# Reading a nanobody interface on nitrogen regulatory protein P-II 1

The target, nitrogen regulatory protein P-II 1: MKKVEAIIKPFKLEDVKEALSEVGVEGMTVVEVKGFGRQKGHTEIYRGSEYTVDFLPKVKIEVVVEDSRSETVVDAIVKAANTGKIGDGKVFVSDVLEAVRIRTGERGSDAVSGS

The starting binder, a 124-residue nanobody: QVQLVESGGGLVQAGDSLRLACAASGITSRIRAMGWFRQAPGKEREYIARIGIRYGFSYYADSVKGRYTISRDNAKNTAYLQMNSLKPEDTANYYCAAARSARPSTLEEDYNYWGQGTQVTVSS

Folding the sequences together gives this model.
Amino acid sequence: MKKVEAIIKPFKLEDVKEALSEVGVEGMTVVEVKGFGRQKGHTEIYRGSEYTVDFLPKVKIEVVVEDSRSETVVDAIVKAANTGKIGDGKVFVSDVLEAVRIRTGERGSDAVSGS
Amino acid sequence: QVQLVESGGGLVQAGDSLRLACAASGITSRIRAMGWFRQAPGKEREYIARIGIRYGFSYYADSVKGRYTISRDNAKNTAYLQMNSLKPEDTANYYCAAARSARPSTLEEDYNYWGQGTQVTVSS
């Protein structure tokens, strides 16, 4: 199993949700985060002094899928989140050793597949 | 209301190519996926392919994988089925279908709207 984590611009959340729906992802977790990187915070001027605002709002989407589906999920997220400008974000893929559906106790792929 | 109209069917020879079109009209904003089914004489309707409207992710039945390509033109509210290397067993009535779900299953009941069909006949 793979966990796909995407850090994206907040206004792209609905676009990514639609793309994930097209590839059969029904469950995802969304986390509001702040990011700092190449798309740095803006500079503000107050009484002649410059101040840097460090972090920008981002959204993290987390999805767990079977190994065979991870590439398709990544492609869907990238296609939907891309503006071509800095700050579009990144997608990370990691191994998941175990998944358990809290409601049913289903384990492994049964906890994440087709549902 | 959504209306689906298929076109592009006809008589062709084995090995030929054919392109079907399905134009959607009416309240098309409800459509999130479009697909194709076919029904050969004396057989049940068979799923062929579907495509998501917004992002174009597609899924094909194994029987046509590699020979058929589904696509769409959102400006025209139209889905296309490009059929290559046609065989006599591809002879069927081809139905366009549309769903309110972005990823309907291969089952007919997951599709909310249906066209009247267009006949494709492949002679040997």

The site centres on a target helix bearing the acidic Asp15, Glu18 and Glu22, flanked by the loop that follows it and a second helix carrying Ala76, Lys79 and Ala80. Numbering runs sequentially along each chain, not by an antibody scheme. Every structure here is predicted, and every outcome is computed from the modelled interface rather than measured.

## CDR2 and the target helices

Problem: Binder Tyr55 lies across both helices and hydrogen-bonds to the backbone of target Asp15, while Ala102 in CDR3 touches target Ser21 and Glu22. How would Y55M/A102K change the interaction?

Solution: It is predicted to weaken it, so the starting design remains the current lead. Met55 loses the Asp15 hydrogen bond and contact with target Lys79. Lys102 forms a salt bridge with target Glu18 while binder Arg32 loses its own, perhaps merely trading one ion pair for another.

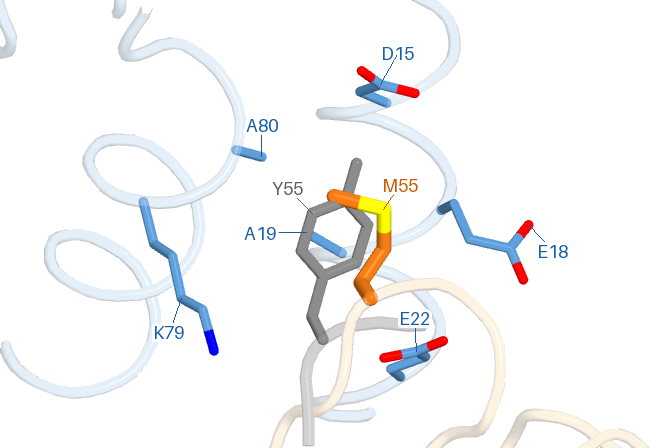
Y55M near target Asp15, Glu22 and Lys79, with the old side chain gray, the new one orange and target residues blue. In every panel, a dashed line is a polar contact in that particular model; the text counts only contacts that most of the models share.

Problem: Y55F removes just the hydroxyl from that tyrosine. Would it bind any differently from the current lead?

Solution: Yes, more strongly in the prediction, and it becomes the current lead. Phe55 gives up the Asp15 hydrogen bond and packing against target Lys79, but still rests on target Asp15, Glu18, Ala19, Glu22 and Ala80. The hydroxyl may not have repaid the cost of shedding its water.

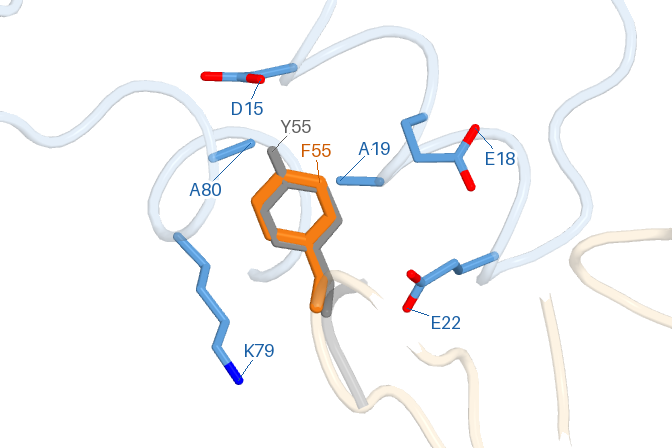
Y55F among target Asp15, Ala19, Lys79 and Ala80.

Problem: F55R puts a positive charge where the ring covers target Ala19 and Ala80, beside the acids. Which binds more strongly, this candidate or the current lead?

Solution: The current lead, by a wide computed margin. The candidate has no reliable bound pose, but the two alanines probably suit a flat, nonpolar ring better than a buried charge.

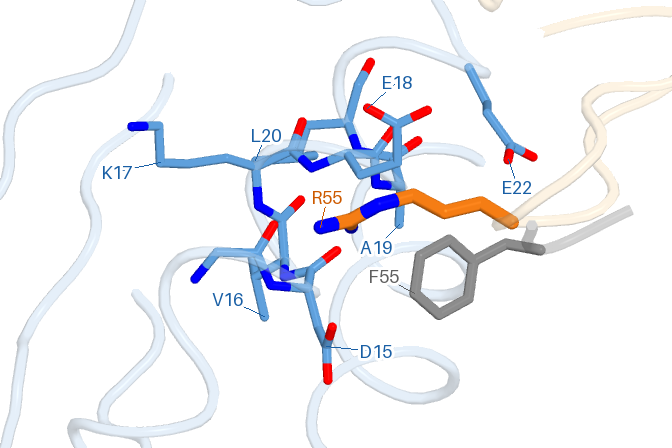
F55R laid onto the earlier pose, beside target Asp15, Glu18, Ala19 and Glu22.

Problem: Binder Gly52 and Ile53 only graze target Glu22, while the backbone of binder Gly56 hydrogen-bonds to it. Does G52Y/I53R/G56E leave the target held more firmly?

Solution: No, far less firmly by prediction, with no dependable placement. Replacing both glycines may distort the loop, and Glu56 may repel Glu22, but these effects cannot be separated.

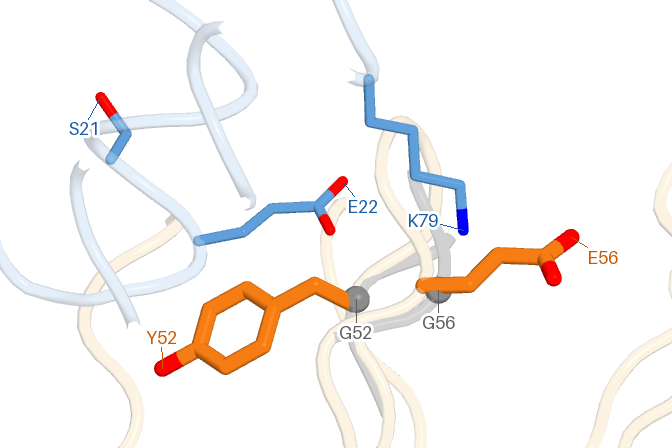
G52Y and G56E superimposed on the earlier pose, near target Ser21, Glu22 and Lys79.

## CDR3 and the target loop

Problem: Binder Arg103 rests against target Glu22, Val23 and Gly24; binder Leu107 makes no lasting contact. Suppose our budget covers only candidates that improve binding. Does R103N/L107N qualify?

Solution: It qualifies; predicted binding rises, and both substitutions join the current lead. Asn103 touches only Gly24, Asn107 stays off the target, and binder Arg50 gains a hydrogen bond to the Glu22 backbone. That bond may help, though neither substitution can be credited alone.

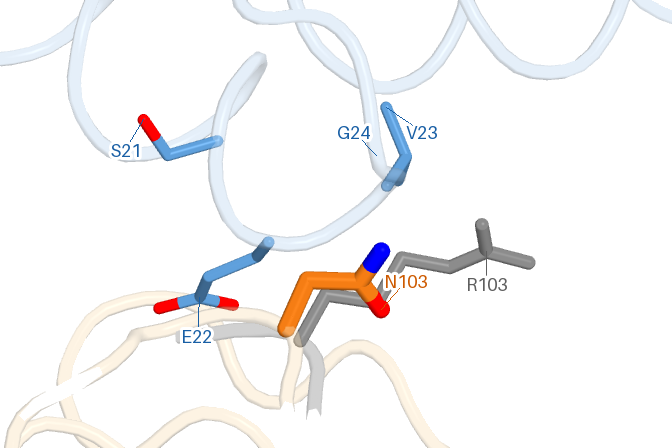
R103N beside target Glu22, Val23 and Gly24.

Problem: Binder Asn103 now sits on target Gly24. What would N103E do to the interaction?

Solution: It is expected to weaken it greatly. Glu103 still touches Gly24, but binder Arg50 loses its hydrogen bond. A carboxylate is probably unwelcome beside an already acidic surface.

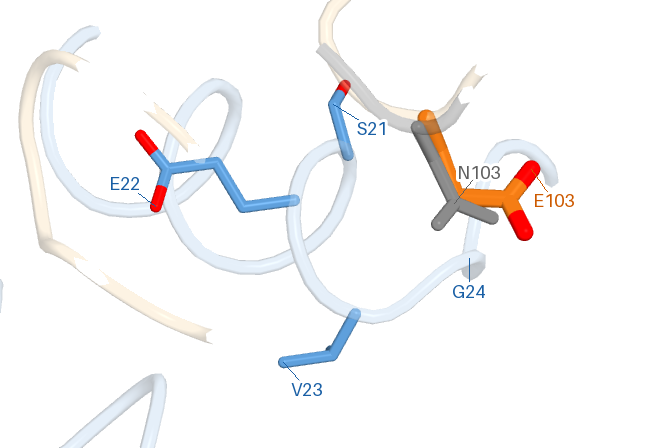
N103E alongside target Ser21 through Gly24.

## Around the acidic helix

Problem: Binder Arg32, in CDR1, pairs with target Glu18. Binder Ile53 brushes target Glu22, and binder Ala102 touches target Ser21 and Glu22. Would R32P/I53N/A102K bind any differently?

Solution: Yes, much more weakly in the model. Pro32 loses the salt bridge, Asn53 remains marginal, and Lys102 lies against Glu18 and Ser21. Binder Arg54 picks up a bridge to Glu18, apparently too little compensation, and proline may also strain CDR1.

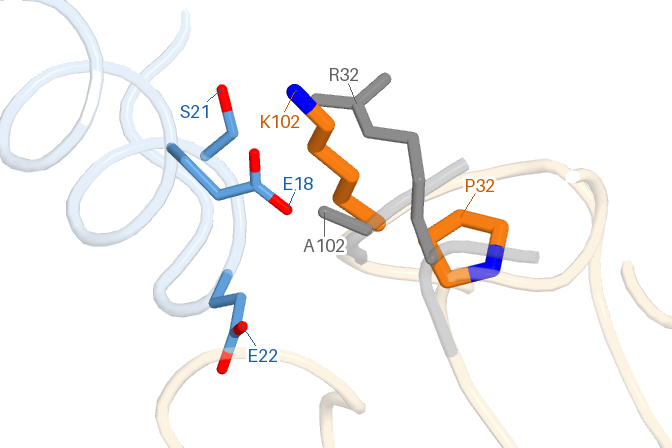
A102K and R32P with target Glu18, Ser21 and Glu22.

Problem: Binder Arg54 forms a salt bridge with target Asp15, leans on target Glu18 and bonds through its backbone to target Glu22. How does R54K rank against the current lead?

Solution: Their predicted binding looks equivalent, and Arg54 stays. Lysine keeps the same contacts, suggesting that either positive side chain serves.

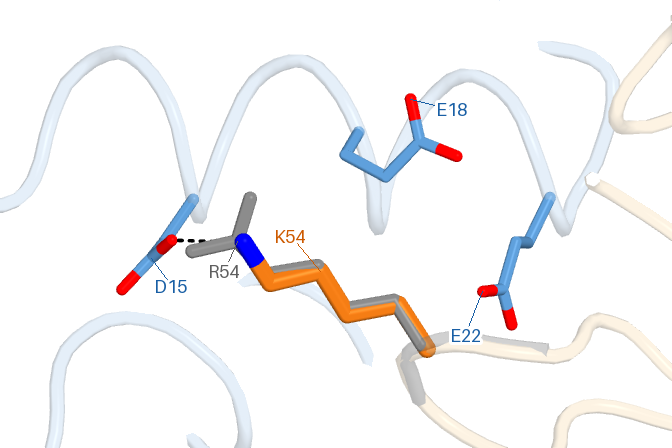
R54K facing target Asp15, Glu18 and Glu22.

Problem: Binder Phe57 covers target Val23, Ala76 and Lys79, and joins binder Gly56 in backbone bonding to target Glu22. Does R32Y/G56V/F57D, which also replaces the partner of target Glu18, give a firmer hold?

Solution: No, the predicted hold is far looser, and no trustworthy pose emerges. A lost ion pair, a crowded turn and an acid on a largely nonpolar patch could each contribute.

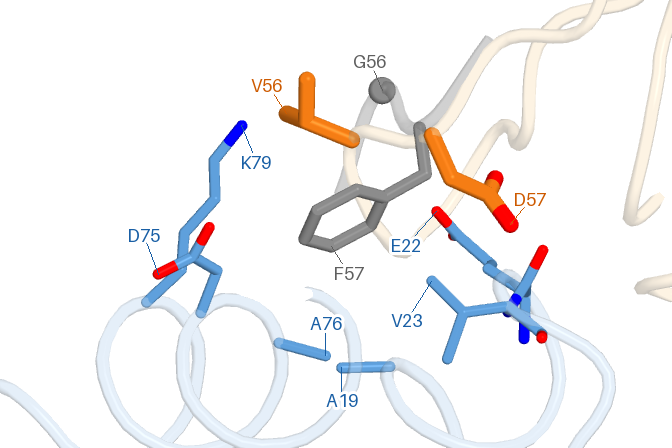
F57D and G56V placed on the earlier pose, near target Glu22, Val23, Ala76 and Lys79.

## CDR3 at the end of the helix

Problem: Binder Asn103 touches target Gly24, while binder Pro104 and Glu108 have no consistent target contact. Does N103R/P104R/E108A earn a place in our budget?

Solution: It does; computed binding goes up, making this the current lead. Arg103 forms a salt bridge with target Glu26, and binder Ala102 shifts to target Glu18. Arg104 makes a backbone-to-backbone hydrogen bond with target Ser21, bonds to the backbone of target Val23 and lies over Val23 and Gly24, despite the nearby positive charge of target Arg69. The added contacts and a more positive loop plausibly help together.

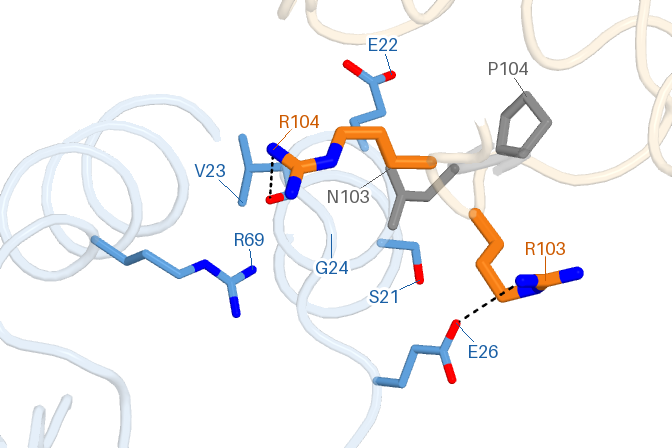
P104R and N103R near target Ser21, Val23, Glu26 and Arg69, with the old binder laid onto the new pose.

Problem: With binder Ala102 against target Glu18 and binder Arg103 paired with target Glu26, how would A102R/R103K change the interaction?

Solution: The prediction is a weaker one. Arg102 bridges to Glu18 but approaches target Lys17, and Lys103 touches Glu26 without a bridge. Both new residues bond through their backbones to target Ser21, while binder Arg104 loses its bond there. Repulsion and a displaced loop may outweigh the gains.

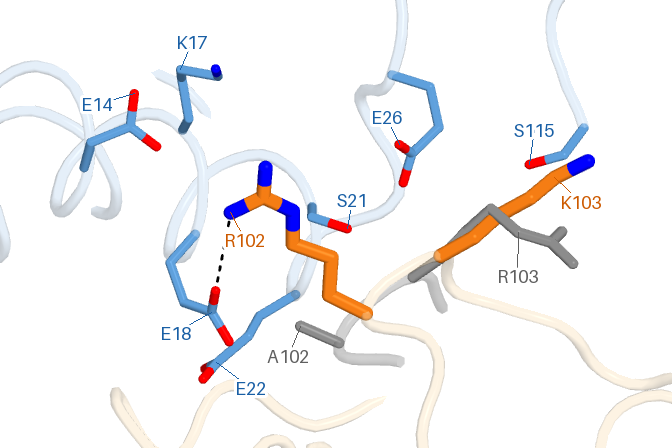
A102R and R103K among target Lys17, Glu18, Ser21 and Glu26.

Problem: Binder Arg104 bonds to target Ser21 and Val23 near target Arg69; binder Asn107 has no stable contact. Would R104L/N107D make any difference to binding?

Solution: Essentially none is predicted, so the current lead stands. Leu104 keeps the Ser21 backbone bond and the packing. It loses both the Val23 hydrogen bond and the like-charge encounter, which may cancel out.

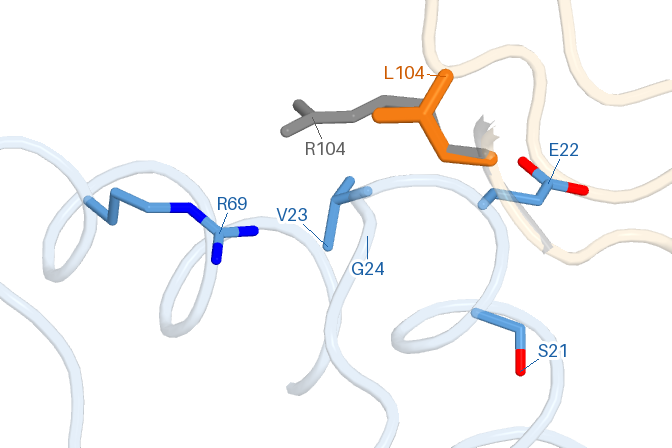
R104L beside target Ser21, Val23, Gly24 and Arg69.

Problem: Now take R103K alone, replacing the salt-bridge partner of target Glu26. Which binds more strongly, candidate or current lead?

Solution: Neither; they are modelled as equivalent, and Arg103 stays. Lys103 touches Glu26 without the bridge, which therefore seems dispensable. This points to A102R, alone or in combination, as the trouble in A102R/R103K.

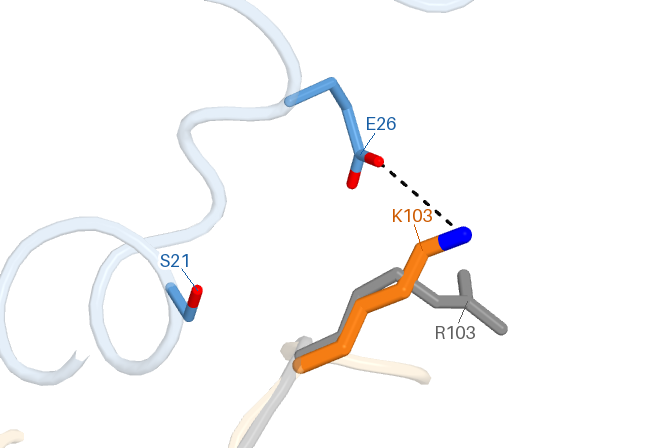
R103K with target Ser21 and Glu26.

## Across CDR2 and CDR3

Problem: Binder Ile53 hardly reaches target Glu22. Do you think I53L holds the target more firmly?

Solution: No, just as firmly by prediction, so Ile53 remains. Leucine is equally peripheral, which probably explains the indifference.

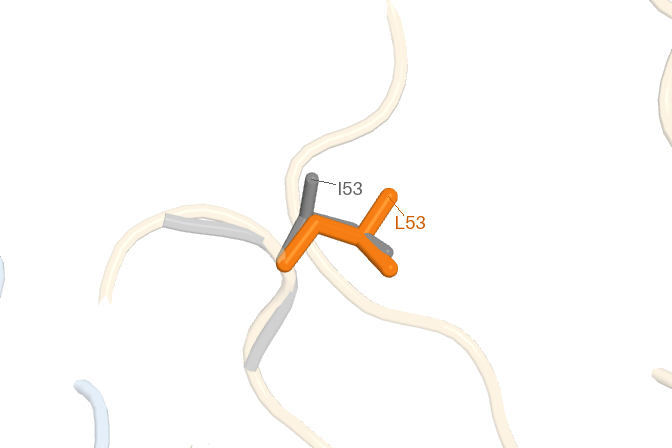
I53L, with no target residue close enough to be drawn.

Problem: Binder Phe55 spans the helices, Ser101 makes no persistent contact, and Arg104 engages target Ser21, Val23 and Gly24. Is F55Y/S101T/R104Y worth our budget?

Solution: It isn't; predicted binding goes down. Tyr55 regains the hydrogen bond to target Asp15, Thr101 stays uninvolved, and Tyr104 loses the Val23 contacts. The earlier preference for phenylalanine suggests that Tyr55 bears part of the cost.

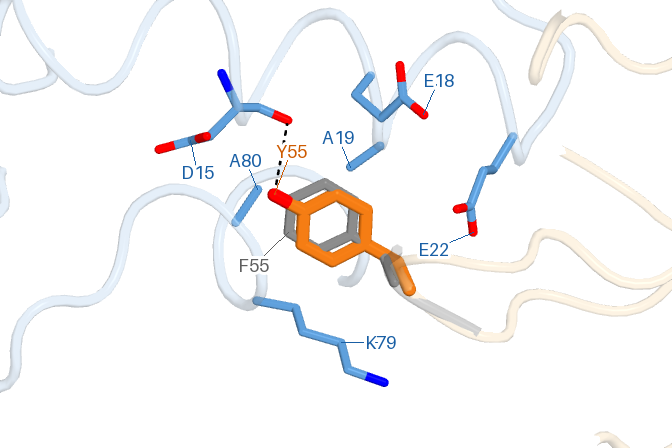
F55Y among target Asp15, Ala19, Lys79 and Ala80.

Problem: Binder Gly56 bonds to target Glu22, and binder Ala102 touches target Glu18. How would G56H/A102F alter the interaction?

Solution: It would weaken it sharply, according to the model. His56 keeps the backbone bond and Phe102 meets target Glu18 and Ser21, but binder Arg32 loses its salt bridge and binder Arg104 its Ser21 bond. The added bulk probably disturbs neighbouring contacts.

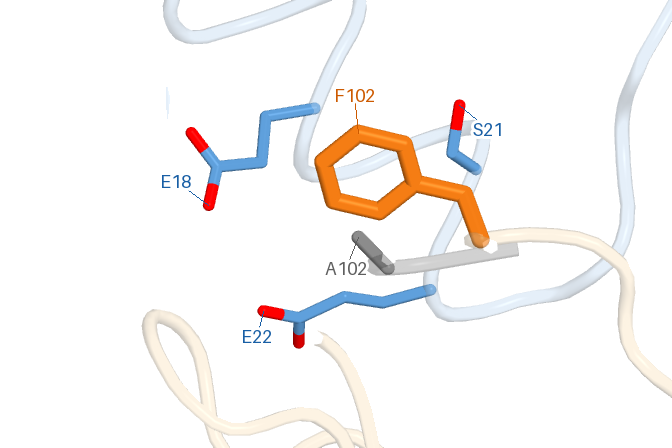
A102F near target Glu18, Ser21 and Glu22.

Problem: Binder Arg54 pairs with target Asp15 and, like binder Gly56, offers its backbone to target Glu22. Would R54S/G56P bind differently?

Solution: Yes, far more weakly in the prediction, with no convincing pose. Serine lacks the charge and proline lacks a backbone NH, so both kinds of anchor may suffer.

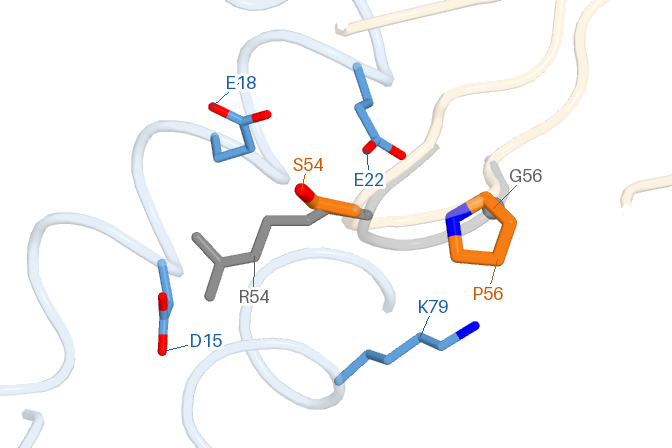
R54S and G56P overlaid on the earlier pose, beside target Asp15, Glu18 and Glu22.

Problem: Binder Asn107 has no regular partner on the target. Where does N107S rank against the current lead?

Solution: About level in computed binding, and Asn107 is kept. Serine likewise stays off the target, so the exchange probably matters little.

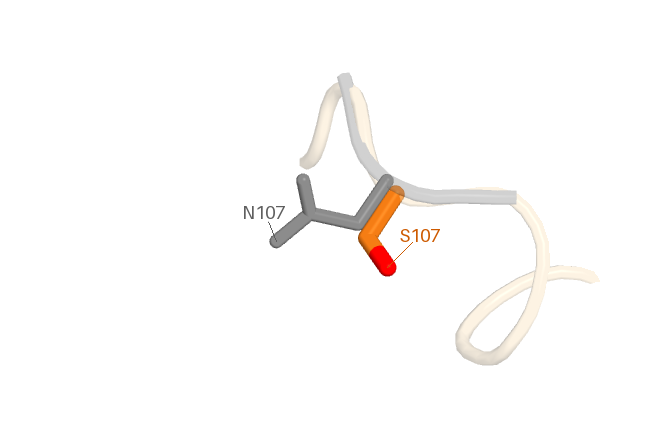
N107S, with no target residue near enough to appear.

## What this target wants

The best design overall carries Y55F/P104R/L107N/E108A, with position 103 back to arginine, and is predicted to bind far better than the start.

Its sequence: QVQLVESGGGLVQAGDSLRLACAASGITSRIRAMGWFRQAPGKEREYIARIGIRFGFSYYADSVKGRYTISRDNAKNTAYLQMNSLKPEDTANYYCAAARSARRSTNAEDYNYWGQGTQVTVSS

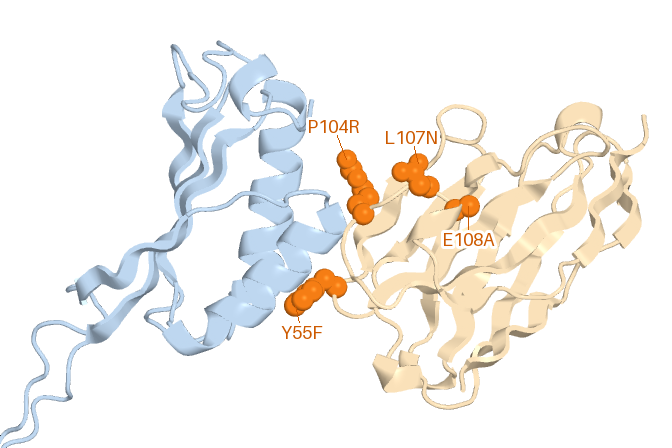
The whole final complex, with the target pale blue, the binder pale orange and side chains that differ from the start as orange spheres.

The predictions favor a CDR2 whose backbone, from position 54 to 57, hydrogen-bonds to target Glu22. Binder Phe55 covers target Ala19 and Ala80, doing better than tyrosine or arginine, while binder Phe57 covers target Val23 and Ala76. Positive side chains meet the other helix acids: binder Arg32 at target Glu18, and arginine or lysine at binder position 54 at target Asp15.

In CDR3, they favor a small Ala102, arginine or lysine at 103 beside target Glu26, and a residue at 104 that bonds through its backbone to target Ser21 while covering target Val23 and Gly24, as both arginine and leucine do. Binder positions 53 and 107 tolerate conservative substitutions.

The predictions argue most directly against arginine at binder position 55 and glutamate at 103. Every candidate that replaces binder Arg32, Gly56 or Ala102 also fares worse, though always alongside other substitutions, so the cautious choice is to keep that charge and leave the two small residues small.